The target is a bacterial L-rhamnose mutarotase: MRLPVVISRQSTYVGAVRSGGQGETMFTIAESFCLKPGCYDEYKQAHDELWPDIAESMAEHNVSMAIYLRDDRLFLHGVAPSREHWDRMREYPGLPKWHAYMATLMVTDDQGHTVVEELEEAFVFGIFAE

The starting design is a 66-residue minibinder: MSEAARREHERRGSIYQSEILLERLAKASPERAARIREALLFIIASSKPVLSEEDYREFLRRAWAQ

Two binder helices meet a largely helical site. There the target offers the aromatic W51 and Y101, the acidic E42, E49, D53 and E56, and the basic K36 and K97. Every structure and outcome here is computed for the interface, not measured. Each design mutates the best binder so far, called the parent, and is compared with it.

On the binder's second helix, R35 rests against target T104 and hydrogen-bonds to its backbone. R to D at position 35: gain, loss, or wash?

Prediction: A large gain, and this design becomes the parent. D35 still touches T104 and forms a salt bridge with target K36, while binder R32 shifts its hydrogen bonding from target G38 to T104. A negative charge probably suits the neighboring lysine better than a positive one.

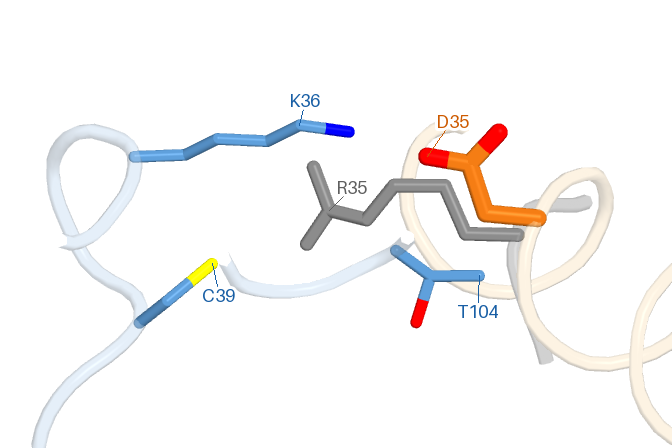
R to D at position 35, with the old side chain gray, the new one orange, and target K36, C39 and T104 blue. The close-ups each come from a single predicted structure, whose polar contacts are dashed; the discussion ignores those that don't recur across predictions.

On the first helix, binder Q17 touches target W51 and hydrogen-bonds to D53 and K97. Could Q to A at position 17 give a tighter predicted hold?

Prediction: No, the hold stays similar, and the parent stays. Alanine keeps only the W51 contact, suggesting that those hydrogen bonds add little net benefit.

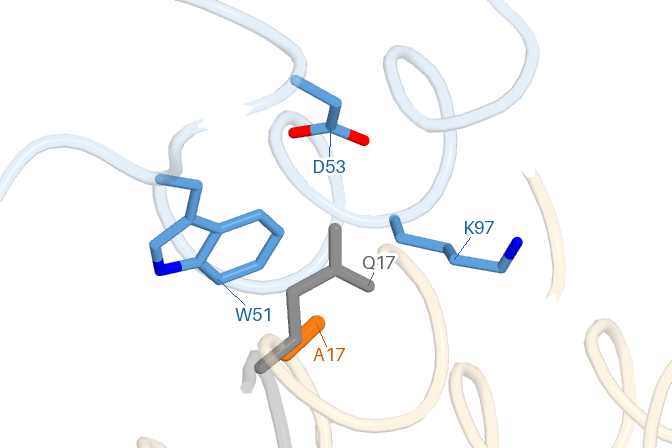
Q to A at position 17, beside target W51, D53 and K97.

Binder I43, on the second helix, lies against target W51 and K97. Is it correct to expect that I to W at position 43 outperforms the parent?

Prediction: No, it falls far short. The binder cannot be placed on the target with confidence, perhaps because tryptophan is too large for this space.

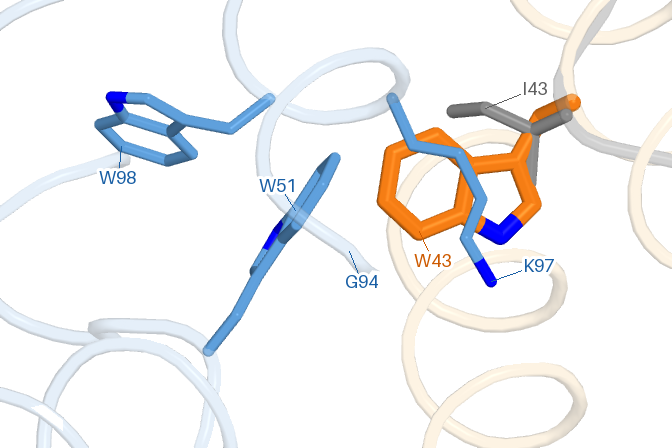
I to W at position 43, laid onto the parent's pose near target W51, K97 and W98.

Binder Q17 still links to target W51, D53 and K97. With Q to P at position 17, would the modelled complex be more or less stable?

Prediction: Much less stable. Proline keeps the W51 contact, and binder R12 gains a salt bridge with target E56. Alanine loses the same hydrogen bonds harmlessly, so proline's tendency to disrupt helices is the likelier cause.

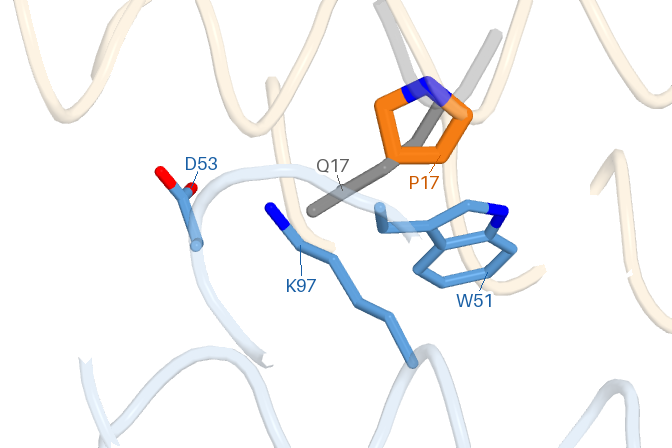
Q to P at position 17, with target W51, D53 and K97.

Binder R32, on the second helix, forms a salt bridge with target E42 and hydrogen-bonds to T104. A quick check on R to K at position 32: gain, loss, or wash?

Prediction: A large loss, with no reliable bound arrangement. Lysine preserves the charge but probably cannot span both partners as arginine's broad guanidinium group does.

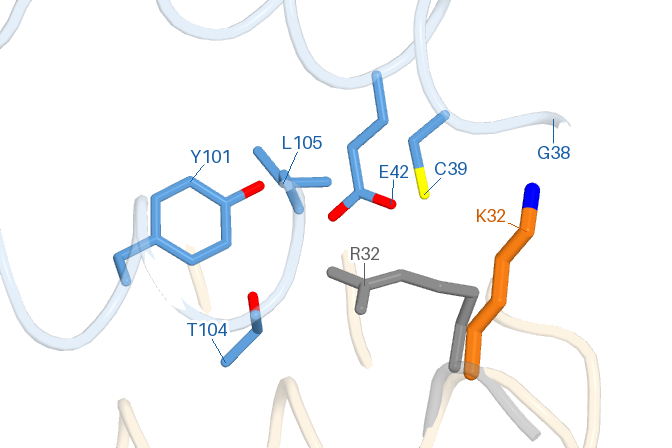
R to K at position 32, overlaid on the parent's pose near target E42, T104 and L105.

Could Q to F at position 17, replacing the amide that bonds to target D53 and K97, tighten the predicted hold?

Prediction: No, it loosens. The ring meets target W51, W98 and Y101, but the binder shifts, breaking the links from its H9 to target E56 and its R32 to target E42. Accommodating the ring apparently costs more than it returns.

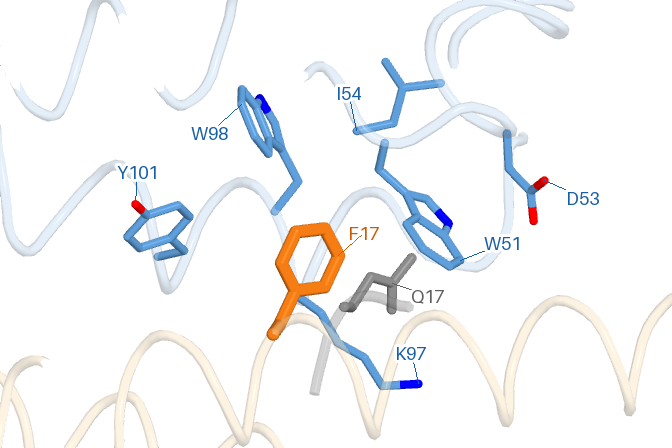
Q to F at position 17, among target W51, D53, K97, W98 and Y101.

Binder L21, on the first helix, leans on target Y101. Is it fair to say that L to I at position 21 beats the parent in predicted binding?

Prediction: No, it is on par and is not kept. Isoleucine reaches target W51 as well as Y101, while binder R32 loses a hydrogen bond to target T104. These small changes may cancel.

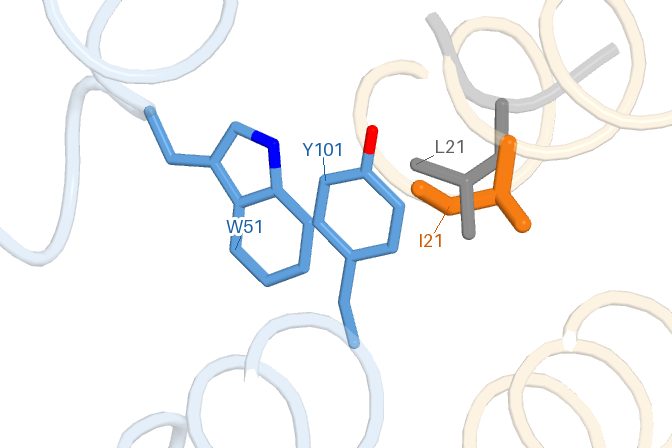
L to I at position 21, beside target W51 and Y101.

Further along that helix, binder R24 touches target A46, pairs with E49 and hydrogen-bonds to Y101. Would R to V at position 24 make the modelled complex more or less stable?

Prediction: More stable, and this design becomes the parent. Valine simply sits against Y101. A compact hydrophobic group may be cheaper to hold in place than a flexible charged one, though the contacts alone do not explain the gain.

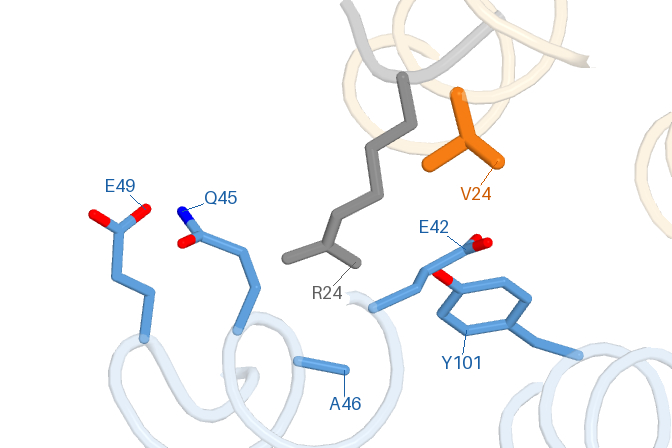
R to V at position 24, with target A46, E49 and Y101.

In this parent too, binder Q17 bonds to target D53 and K97. Q to K at position 17: gain, loss, or wash?

Prediction: A large loss. Lysine touches target W51 and makes a salt bridge with D53, but brings its positive charge close to K97. Repulsion plausibly outweighs the new pairing.

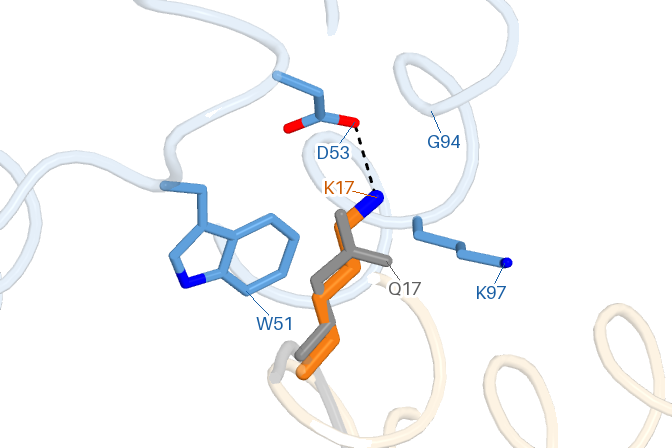
Q to K at position 17, near target W51, D53 and K97.

Binder E10, early in the first helix, touches target P93. Could E to F at position 10 strengthen the predicted grip?

Prediction: No, it weakens. The ring contacts target P93, G94 and K97, but binder V24, A39 and S46 lose their respective contacts with target Y101, A100 and K97. Local packing seems to come at the expense of fit elsewhere.

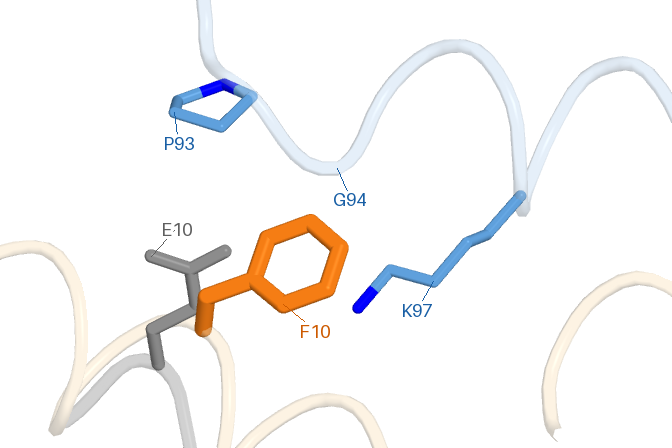
E to F at position 10, beside target P93, G94 and K97.

Q to M at position 17 swaps the hydrogen-bonding partner of target D53 and K97 for a nonpolar chain of similar length. Should we expect it to outperform the parent?

Prediction: No, it underperforms badly. Methionine lies against target W51, D53, G94 and K97, and binder S46 loses touch with K97. Unlike alanine, it may screen the charged groups from water while offering no hydrogen bonds in return.

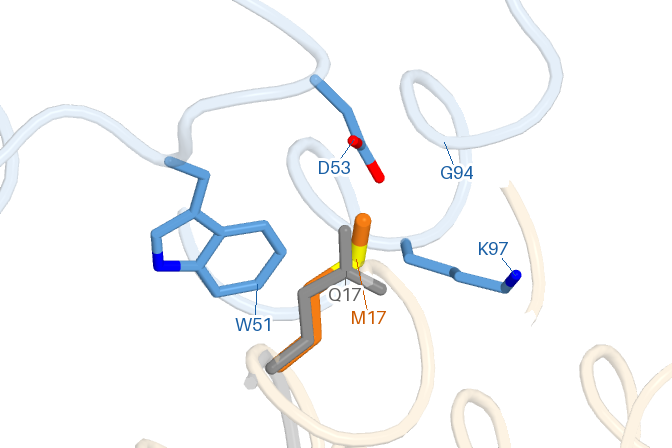
Q to M at position 17, among target W51, D53, G94 and K97.

Binder E10 meets target P93, while S46, on the binder's second helix, meets target K97. With E to F at position 10 and S to A at position 46, is the modelled complex more or less stable?

Prediction: Far less stable, and the binder's placement is uncertain. F10 alone does less harm in the same parent, so removing the serine appears to compound the damage.

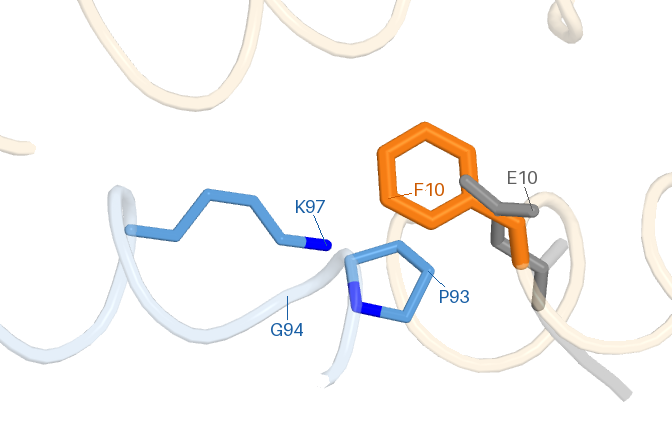
E to F at position 10, with target P93, G94 and K97.

Binder Q17 bonds to target D53 and K97, and binder I20, a turn away, only grazes target W51. Q to A at position 17 with I to S at position 20: gain, loss, or wash?

Prediction: A gain, and both mutations pass into the parent. Both new residues touch W51, and serine also hydrogen-bonds to it. Since A17 alone is neutral in an earlier parent, that bond is a plausible contributor, but serine is not tested alone and the credit belongs to the pair.

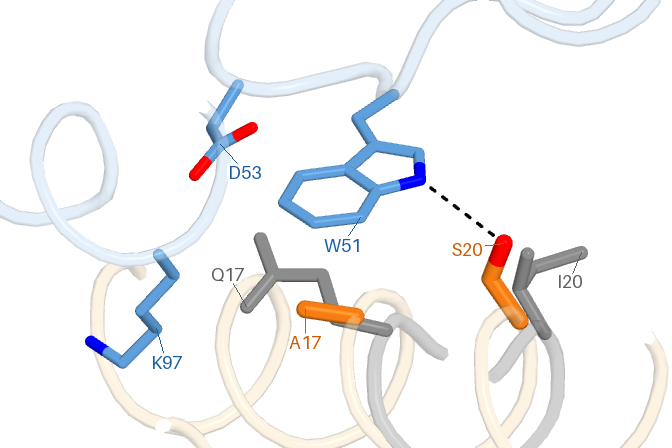
Q to A at position 17 and I to S at position 20, with target W51, D53 and K97.

Binder L21 now contacts target W51 and Y101, and binder I43 contacts target K97. Could L to Y at position 21 with I to V at position 43 give a tighter predicted hold?

Prediction: No, a much looser one, without a trustworthy docking position. Tyrosine may crowd the target's aromatic rings, or valine may leave a gap; their effects cannot be separated.

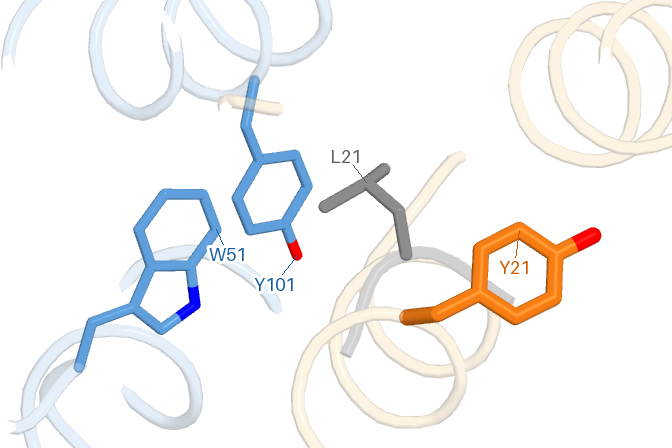
L to Y at position 21, superimposed on the parent's pose beside target W51 and Y101.

Binder A26, on the first helix, makes no consistent contact with the target. Is it correct to expect better binding from A to E at position 26?

Prediction: No, performance is on par, and the parent stands. Glutamate finds no lasting partner either, which probably explains the indifference.

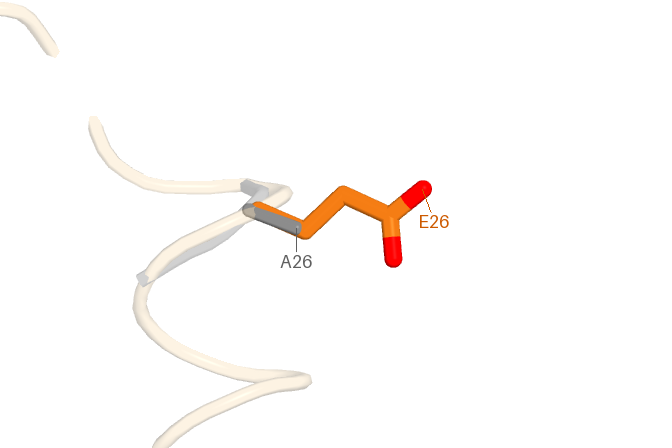
A to E at position 26, with no target residue near enough to draw.

Binder S20 hydrogen-bonds to target W51, and binder V24 touches target Y101. Would S to V at position 20 with V to R at position 24 raise or lower the modelled stability?

Prediction: It stays about equal, and neither mutation is kept. V20 hardly reaches W51, but R24 pairs with target E42 and hydrogen-bonds to Y101, while binder E10 gains a salt bridge with target K97. The new polar contacts may offset the lost one.

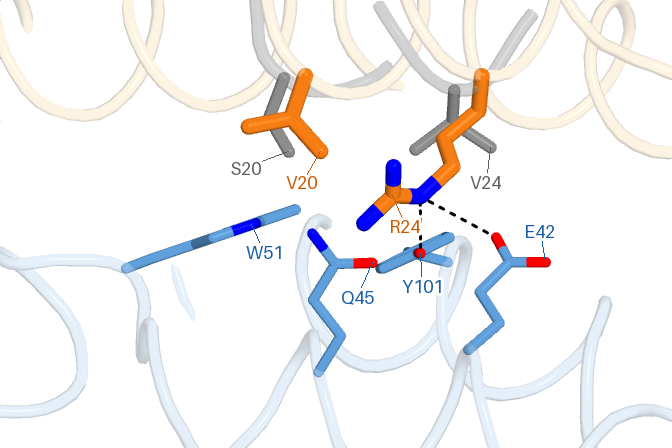
S to V at position 20 and V to R at position 24, with target E42, W51 and Y101.

Binder S18, also on the first helix, has no regular partner on the target. S to I at position 18: gain, loss, or wash?

Prediction: A wash, leaving the parent unchanged. Binder A39 and F42 lose some packing, but isoleucine itself stays out of steady contact, so this position probably matters little.

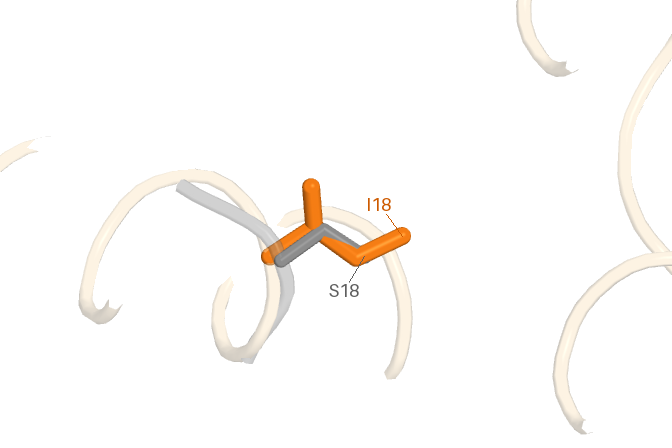
S to I at position 18, with no target residue close enough to show.

Binder E10 still rests on target P93. Could E to Y at position 10 tighten the predicted hold?

Prediction: No, it is far looser. Tyrosine touches P93 and hydrogen-bonds to target K97, yet binder V24 and A39 come away from target Y101 and A100. As with phenylalanine, a ring here seems to disturb distant packing.

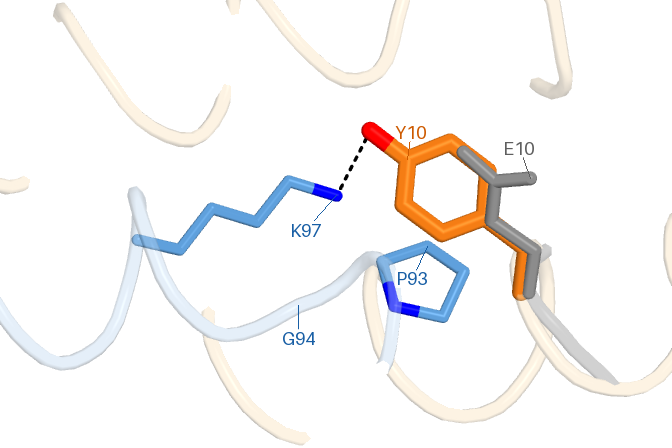
E to Y at position 10, near target P93, G94 and K97.

Binder A17 touches only target W51. Is it fair to expect that A to R at position 17 outperforms the parent?

Prediction: No, it falls far behind. Arginine pairs with target D53 but approaches K97, and binder S20, V24 and A39 lose their packing against target W51, Y101 and A100. Charge repulsion, as with lysine, and bulk are the likely causes.

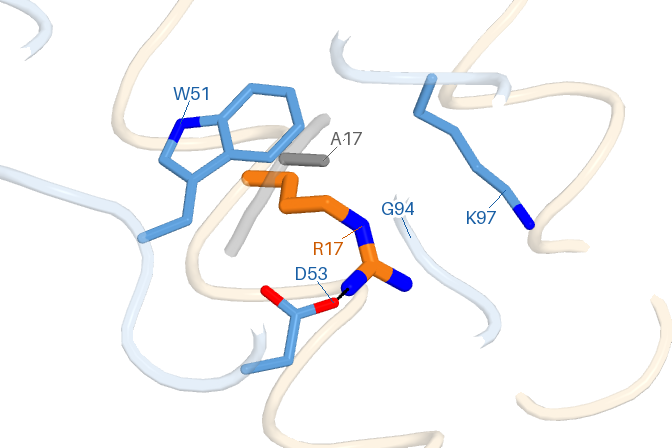
A to R at position 17, beside target W51, D53 and K97.

The best design overall carries Q to A at position 17, I to S at position 20, R to V at position 24 and R to D at position 35. Its interface is modelled with confidence, and it is predicted to bind far better than the start.

Its sequence is: MSEAARREHERRGSIYASESLLEVLAKASPERAADIREALLFIIASSKPVLSEEDYREFLRRAWAQ

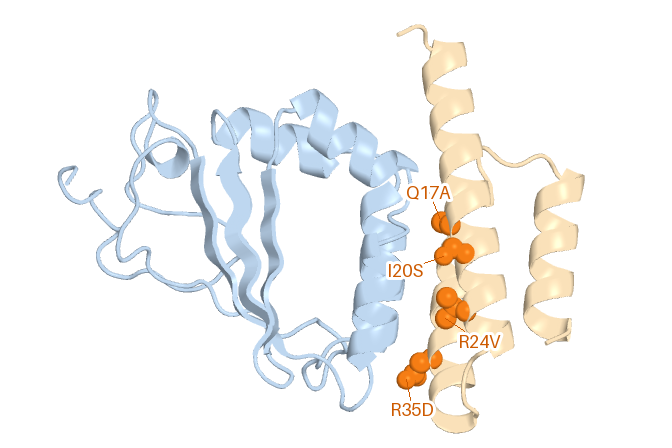
The whole final complex, with the target pale blue, the binder pale orange, and side chains that differ from the start as orange spheres.

So what does this target want from a binder? Along the first helix, the predictions favor a close fit over target W51 and Y101, made by binder Y16, a small A17 together with a hydrogen-bonding S20, an aliphatic residue at 21 and a compact V24. Glutamine is also tolerated at 17, and arginine at 24 does about as well when paired with valine at 20. On the second helix, they favor an acid at 35 facing target K36 and arginine at 32 reaching target E42 and T104, while the binder's hydrophobic A39, F42 and I43 cover target P96, K97 and A100.

The predictions argue against proline, positive charge or large nonpolar groups at binder position 17, aromatic rings at 10, tryptophan at 43 and lysine at 32. They favor side chains that preserve the fit of both helices over those that merely add contacts at one spot.